Nanobody mutations against an AlpA family phage regulatory protein

The surface this nanobody covers takes in the end of a helix, the loop and strand that follow it, and one face of a later helix. It belongs to an AlpA family phage regulatory protein from Gammaproteobacteria.

Target sequence: MMRAESENNLLEAIFNEMQEIKRAFHADEDRLLKTSEVAKMTGITRASIIKMVEDGSFPEPDWVSESGYKRWWKSTIYTFFNKKQALAS

Starting nanobody: QVQLVESGGGLVQAGGSLRLSCAASESISSFRIMGWFRQAPGPEREFVATISLRSGNTYYRNSVKGRFTISRDNAKNTVYLQMNNMKPEDTAVYYCAAAYFGAFRLESEYDYWGQGTQVTVSS

Predicted starting complex, target first:
């Protein structure tokens, strides 16, 4: 019983993550977001995002320019927050 | 199913060196992050070091900076932790971890874990 319930919770989390990835992959709207767009999307300030990347509490950018401009795929951000939500529940 | 296998643990004198290896059953270039956590007696695993497999950036717990070095060998699907100038407080079970997504510092961000290898530093 408990093993089946624990297994179901894990399978549900994996299934939801897979569905979000499939949705983002098939959506023509996935795109690279700059730090300001990530800030608007998440409600986290630009300065905090930068500090959180350095201290390991936020995902690294998917792309960084030679001059240091940072970009994240929208799906990277979406998956990150869905993963945290699944683990918290 | 991804498998991670640690090796290289053991007993070392304070001030000595040890190198841990973590061999993955699949190409490590498919992961976003791979790293090492450790658990001394107590409930929580603590972050030690991570390498970002896309950027090559390395990140370290402050207490190990300058002493530990994380590196990789893509051809062998292996990540290494070189531990120099070891101290008794480094005594712990060391775990290799990997993830396709996430941030590097919290153990909850890692999806795959090895079984652990004991490292003991005698004074």
């Amino acid at each position: 019983m408990m093993r089946a319930e624990s297994e179901n919770n894990l399978l549900e989390a994996i299934f939801n993550e897979m569905q979000e990835i499939k949705r983002a992959f098939h959506a023509d709207e996935d795109r690279l977001l700059k730090t300001s767009e990530v800030a608007k999307m998440t409600g986290i300030t630009r300065a905090s995002i930068i500090k959180m990347v350095e201290d390991g509490s936020f995902p690294e950018p998917d792309w960084v320019s030679e001059s240091g401009y940072k970009r994240w795929w929208k799906s990277t951000i979406y998956t990150f927050f869905n993963k945290k939500q699944a683990l918290a529940s | 199913q991804v498998q991670l296998v640690e090796s290289g643990g053991g007993l070392v004198q304070a001030g000595g060196s040890l190198r841990l290896s973590c061999a993955a059953s699949e190409s490590i270039s498919s992961f976003r992050i791979m790293g090492w956590f450790r658990q001394a007696p107590g409930p929580e695993r603590e972050f030690v070091a991570t390498i970002s497999l896309r950027s090559g950036n390395t990140y370290y717990r402050n207490s190990v900076k300058g002493r530990f070095t994380i590196s990789r060998d893509n051809a062998k699907n292996t990540v290494y932790l070189q531990m120099n100038n070891m101290k008794p407080e480094d005594t712990a079970v060391y775990y290799c971890a990997a993830a396709y997504f996430g941030a590097f510092r919290l153990e909850s961000e890692y999806d795959y874990w090895g079984q652990g290898t004991q490292v003991t530093v005698s004074s």

Residues are numbered sequentially along each chain, not by an antibody scheme. Every structure here, and every gain, loss or lack of effect, is computed rather than measured. Each mutant is built on and compared with the reference, the best design so far. Initially this is the starting nanobody, which has no reliably predicted position on the target.

1. F101Y+G102V+A103H ranks worse. These mutations enlarge three consecutive CDR3 residues, but neither design can be placed with confidence, so no contacts explain the decline.

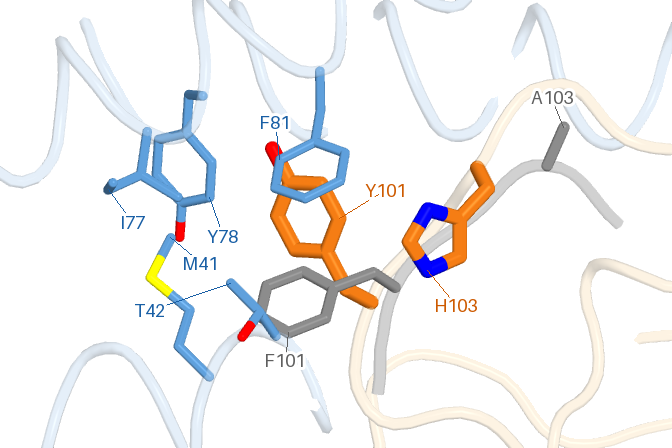
A103H and F101Y near target Met41, Thr42, Ile77, Tyr78 and Phe81, with the old binder laid onto the new pose, old side chains gray, new ones orange and target residues blue. The close-ups each come from a single predicted structure, whose polar contacts are dashed; the text goes by what most predictions agree on, which may be fewer bonds.

2. E109M ranks far better and becomes the reference. The nanobody now has a defined pose, in which CDR3 Met109 lies against target Phe80, Lys83 and Lys84 and forms a backbone hydrogen bond to Lys83. Although nearby lysines might seem to invite glutamate, their hydrocarbon stems and the phenyl ring offer a nonpolar surface. Methionine can probably cover it without the cost of burying a charge.

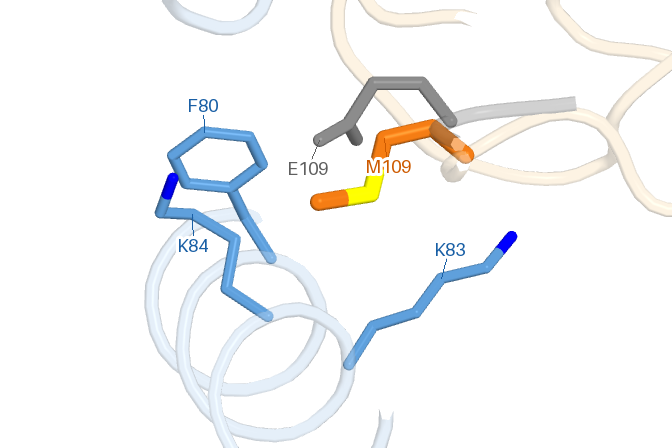
E109M with target Phe80, Lys83 and Lys84.

3. S55G+N57Y+G102Y is predicted to be very damaging. In the reference, CDR2 Ser55 and Asn57 hydrogen-bond to target Glu60, while CDR3 Gly102 grazes target Pro59. The mutant has no dependable pose. Lost hydrogen bonds or crowding by a ring in place of glycine could each be responsible.

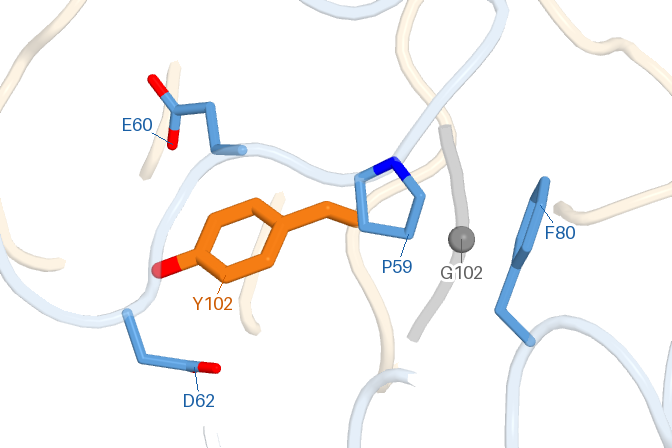
G102Y laid onto the reference pose, with target Pro59, Glu60, Asp62 and Phe80.

4. Y59H+F101Q+R105L ranks far lower. Before mutation, CDR2 Tyr59 hydrogen-bonds to target Glu60, CDR3 Phe101 rests on target Thr79, and CDR3 Arg105 forms a salt bridge with target Asp55. With all three altered the placement becomes uncertain, and no single mutation can be blamed.

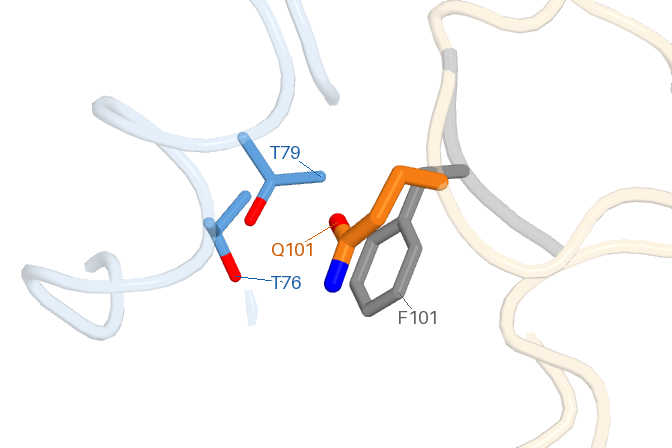
F101Q with target Thr76 and Thr79.

5. A103V is predicted to be tolerated, ranking about the same, and is not carried forward. CDR3 Ala103 sits against target Ser57, Phe58 and Phe80, and the larger valine also reaches Pro59. Binder Arg32 gains a salt bridge to target Glu60 and a hydrogen bond to the Pro61 backbone, and binder Gly102 pairs with the Glu60 backbone. Meanwhile, binder Ser55 and Asn57 lose their hydrogen bonds to Glu60, and the binder's Phe101 backbone loses its bond to target Lys83. The gains and losses may cancel.

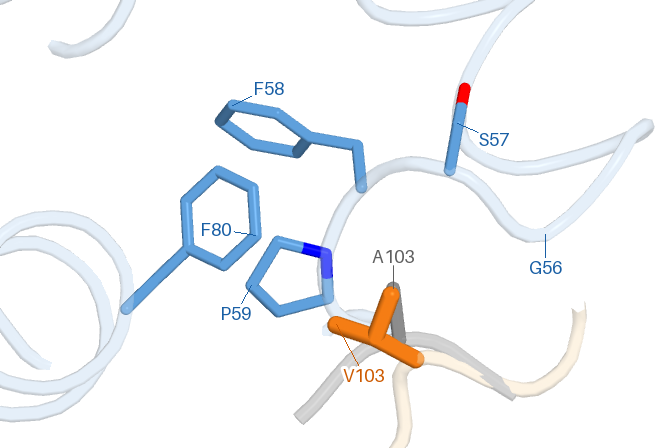
A103V with target Gly56, Ser57, Phe58, Pro59 and Phe80.

6. F104V+S108D+D111L, all in CDR3, ranks much worse. In the reference, Phe104 covers target Asp55 and Gly56, Ser108 brushes target Leu87, and Asp111 forms a salt bridge with target Lys83. The mutant cannot be placed reliably, perhaps because it gives up both an aromatic surface and a charge pair.

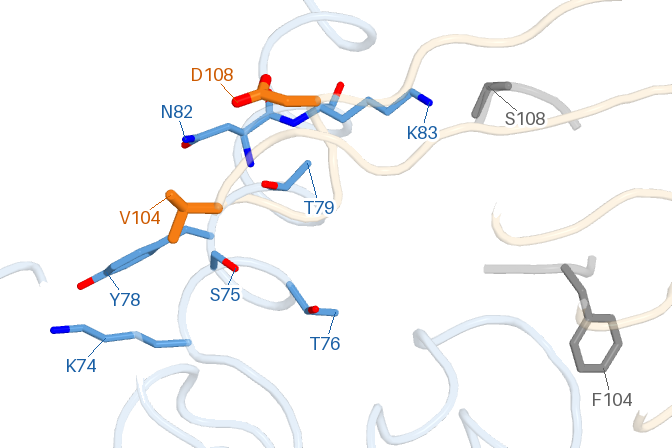
F104V and S108D laid onto the reference pose, with target residues including Thr76, Thr79 and Lys83.

7. F104R alone is predicted to be severely damaging. Binder Phe104 lies over target Asp55 and Gly56, with a main-chain hydrogen bond to Gly56, whereas the arginine mutant has no clear pose. Nearby acidic residues are not enough to favor a positive charge here. A flat ring probably fits better over the backbone that glycine leaves exposed.

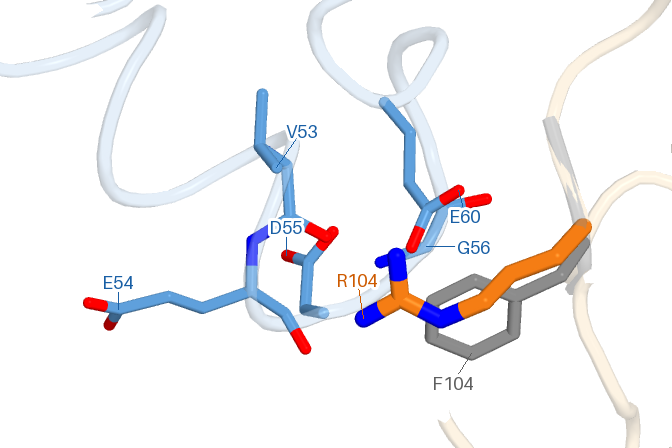
F104R laid onto the reference pose, with target Val53, Glu54, Asp55, Gly56 and Glu60.

8. With Y59T, the design ranks far lower. CDR2 Tyr59 both leans on target Glu60 and hydrogen-bonds to it, and with threonine the pose is no longer well defined. Threonine keeps a hydroxyl but is likely too short to bring it to the carboxylate or replace the ring's packing.

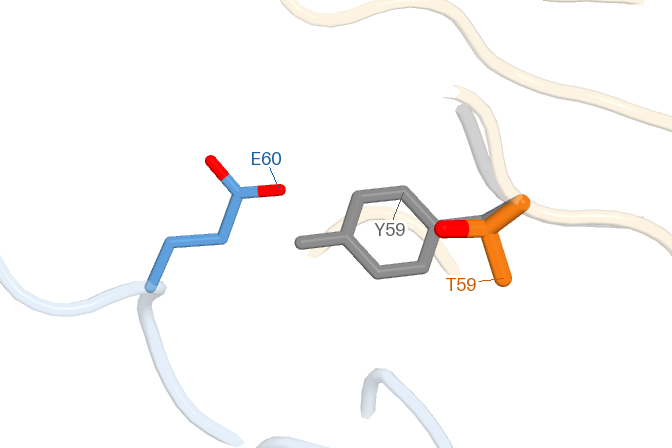
Y59T with target Glu60.

9. R105S+S108D+D111R ranks far worse. It removes the binder arginine that pairs with target Asp55, adds an acid near target Leu87, and reverses the charge facing target Lys83. No trustworthy pose remains. Disrupted charge pairing is a plausible cause, though the individual effects cannot be separated.

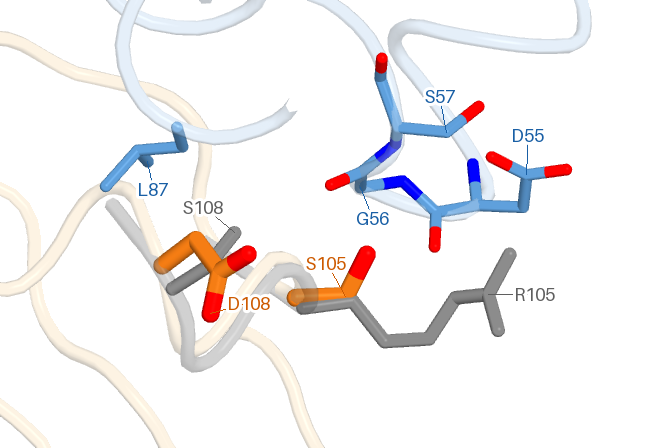
R105S and S108D laid onto the reference pose, with target Asp55, Gly56, Ser57 and Leu87.

10. D111W is predicted to be highly damaging. A bulky, neutral indole cannot reproduce the salt bridge from binder Asp111 to target Lys83, and the nanobody's position becomes uncertain. Both the missing charge and the added size may contribute.

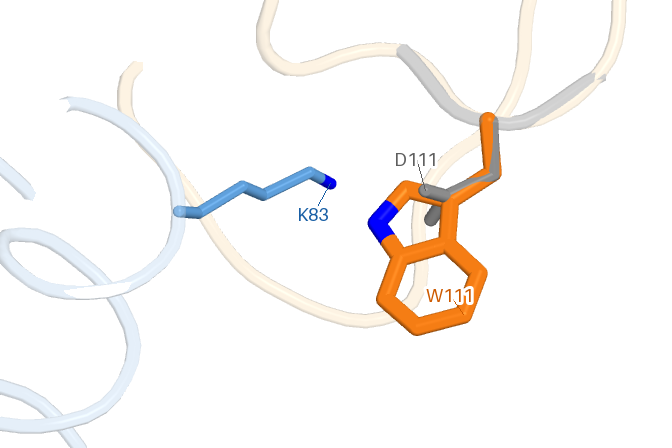
D111W laid onto the reference pose, with target Lys83.

11. Y100R+R105L+M109E ranks much lower. CDR3 Tyr100 has no consistent target contact, but the other mutations remove the salt bridge to target Asp55 and the methionine lying on target Phe80, Lys83 and Lys84. Like the starting design, which also has Glu109, this mutant lacks a reliable pose, so that reversion alone might be enough.

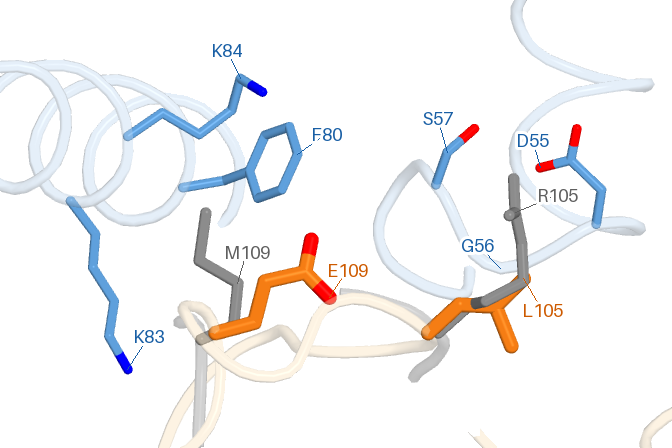
R105L and M109E laid onto the reference pose, with target residues including Asp55, Gly56, Phe80, Lys83 and Lys84.

12. R105P ranks far worse. Binder Arg105 engages target Asp55 through a salt bridge and a hydrogen bond to its backbone, and also pairs main chain to main chain with target Gly56. Proline has neither the charge nor a backbone NH, and it restricts the loop's shape. Any of these could explain why the mutant cannot be confidently positioned.

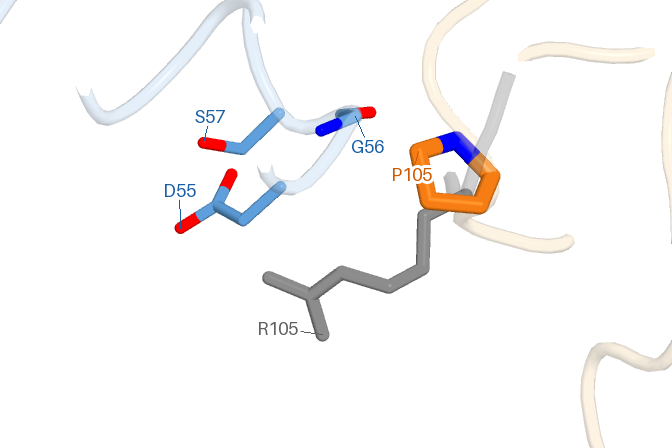
R105P laid onto the reference pose, with target Asp55, Gly56 and Ser57.

13. I33L+S55N+A103V ranks higher and becomes the reference, with E109M retained. CDR1 Leu33 lightly touches target Glu60, where isoleucine has no steady contact. Binder Asn55 keeps serine's hydrogen bond to Glu60, and binder Val103 again adds target Pro59. Elsewhere, binder Arg32 engages Glu60 and the target's Pro61 backbone, while binder Phe101 trades its backbone bond to target Lys83 for packing. Binder Asn57 and Leu106 let go of target Glu60 and Phe80, respectively. Since A103V alone is neutral and also recruits Arg32, the gain presumably needs one or both of the other mutations, possibly together with valine.

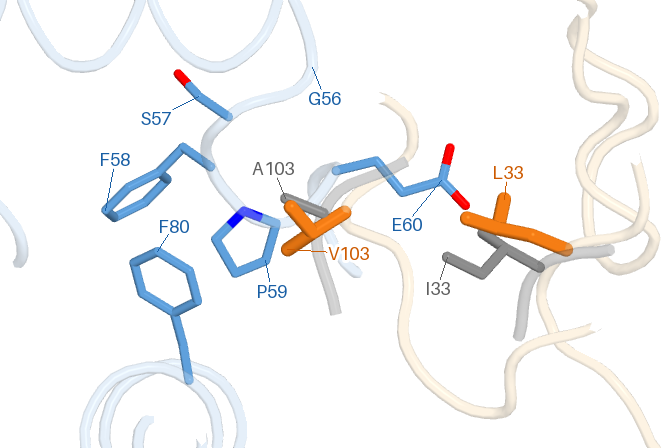
A103V and I33L with target Gly56, Ser57, Phe58, Pro59, Glu60 and Phe80.

14. F101L is predicted to be advantageous and is carried into the reference. Binder Phe101 contacts target Pro59, Thr76, Thr79, Phe80 and Lys83. Leucine touches only Thr79 and Phe80, and binder Asp111 picks up its salt bridge with Lys83. The smaller hydrophobic side chain may leave the lysine room to pair, which suggests that fit matters more here than breadth of contact.

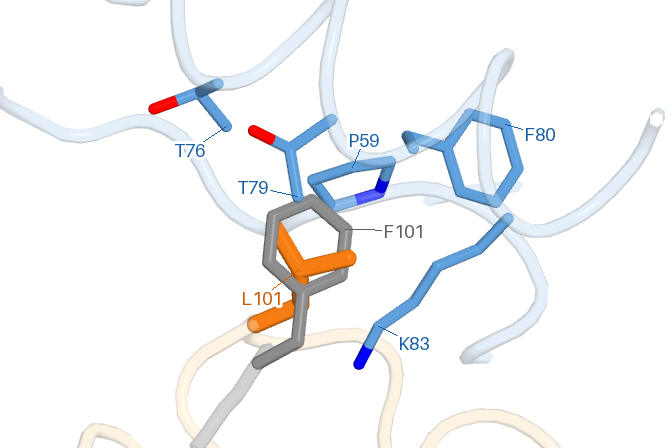
F101L with target Pro59, Thr76, Thr79, Phe80 and Lys83.

15. D111F ranks lower. The salt bridge from binder Asp111 to target Lys83 disappears, and phenylalanine finds no lasting contact in exchange. The penalty is milder than for tryptophan on the earlier reference, but both results point to a preference for a small acidic residue over an aromatic one.

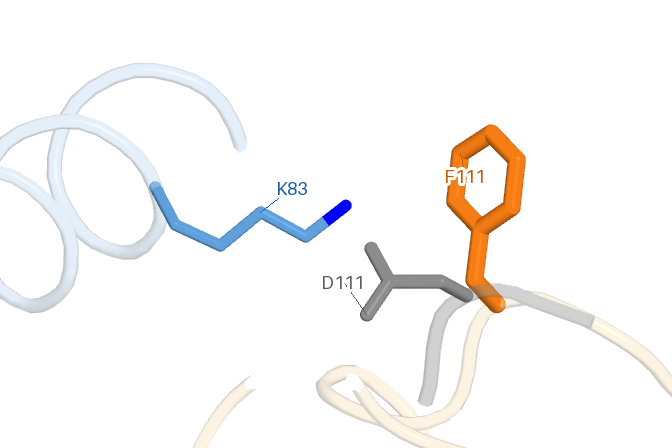
D111F with target Lys83.

16. S52N+R54Y+F104L is predicted to be very damaging. In the reference, CDR2 Ser52 hydrogen-bonds to target Glu60, CDR2 Arg54 forms a salt bridge with target Asp62, and CDR3 Phe104 spans target Glu54, Asp55 and Gly56. The mutant has no settled placement. A longer hydrogen-bond donor, a lost charge and a lost ring are all possible causes.

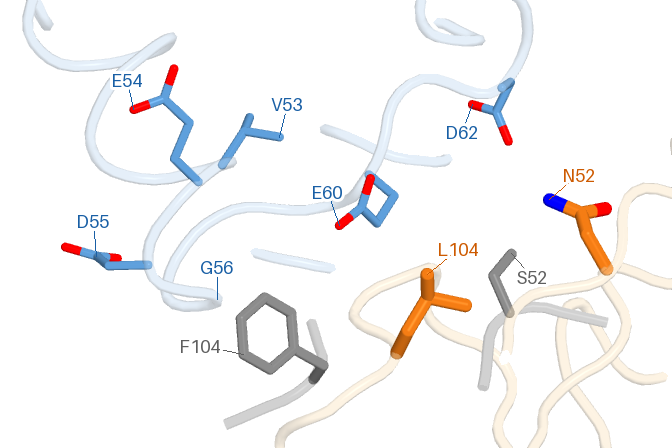
F104L and S52N with target Val53, Glu54, Asp55, Gly56, Glu60 and Asp62.

17. L101H ranks worse. Histidine keeps leucine's contact with target Thr79 but touches Lys83 instead of Phe80, and binder Met109 loses contact with target Lys84. The polar ring seems a poorer match for this nonpolar part of the helix, and may disturb the neighboring packing.

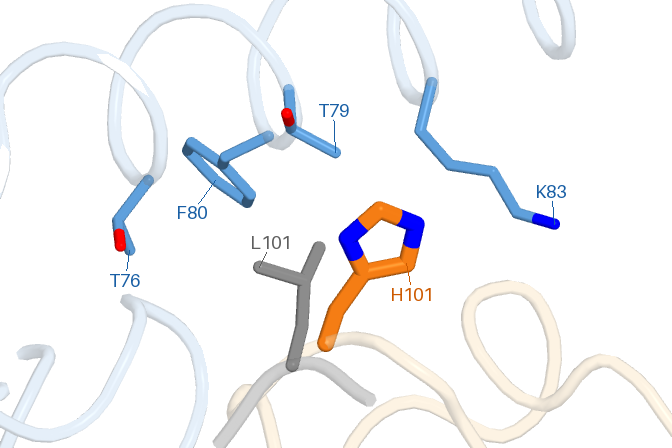
L101H with target Thr76, Thr79, Phe80 and Lys83.

18. R54E+Y59I+L101P ranks far lower. It turns the binder's salt-bridge partner for target Asp62 into a like charge, removes the hydroxyl bonded to target Glu60, and puts proline where leucine meets target Thr79 and Phe80. Each could contribute to the loss of a defined pose.

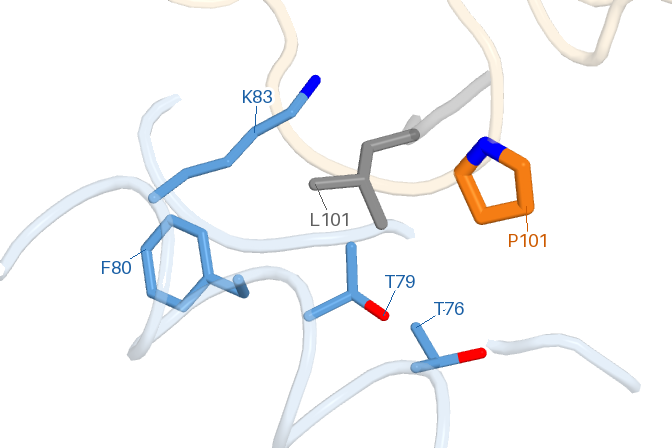
L101P laid onto the reference pose, with target Thr76, Thr79, Phe80 and Lys83.

The best design overall is mutant 14, which carries I33L+S55N+F101L+A103V+E109M. It ranks far better than the starting nanobody, and its interface is predicted with confidence.

Final sequence: QVQLVESGGGLVQAGGSLRLSCAASESISSFRLMGWFRQAPGPEREFVATISLRNGNTYYRNSVKGRFTISRDNAKNTVYLQMNNMKPEDTAVYYCAAAYLGVFRLESMYDYWGQGTQVTVSS

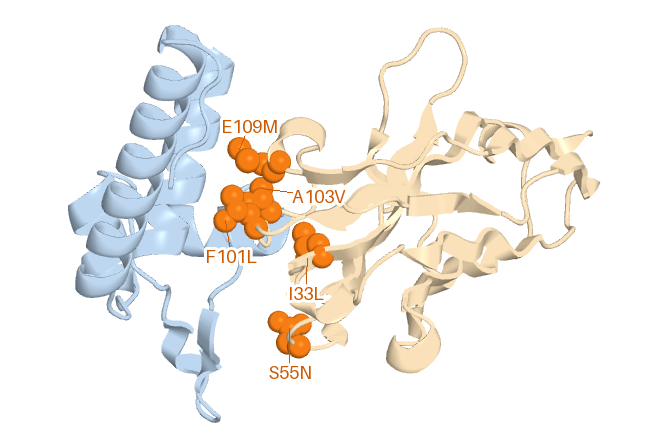
The whole final complex, with the target pale blue, the binder pale orange and the side chains that differ from the start as orange spheres.

On the target's later helix, the predictions favor nonpolar, nonaromatic side chains from CDR3. Binder Met109 on target Phe80, Lys83 and Lys84 gives the largest gain, and binder Leu101 on target Thr79 and Phe80 outranks both phenylalanine and histidine. Binder position 103, between the target loop and Phe80, accepts alanine or valine. Binder Asp111 supplies the negative charge for target Lys83.

Along the target's acidic stretch, they favor positive charges and hydrogen-bond donors: binder Arg105 for target Asp55, binder Arg32, Ser52 and Tyr59 for target Glu60, and binder Arg32 and Arg54 for target Asp62. Of these, only Tyr59 and Arg105 are tested by single mutations. Binder Phe104 provides a ring over target Glu54 to Gly56, and the CDR3 backbone hydrogen-bonds to target Gly56 and Glu60. In the binder, the predictions argue against glutamate at 109, arginine at 104, histidine at 101, proline at 105, a short side chain such as threonine at 59, and aromatic residues at 111.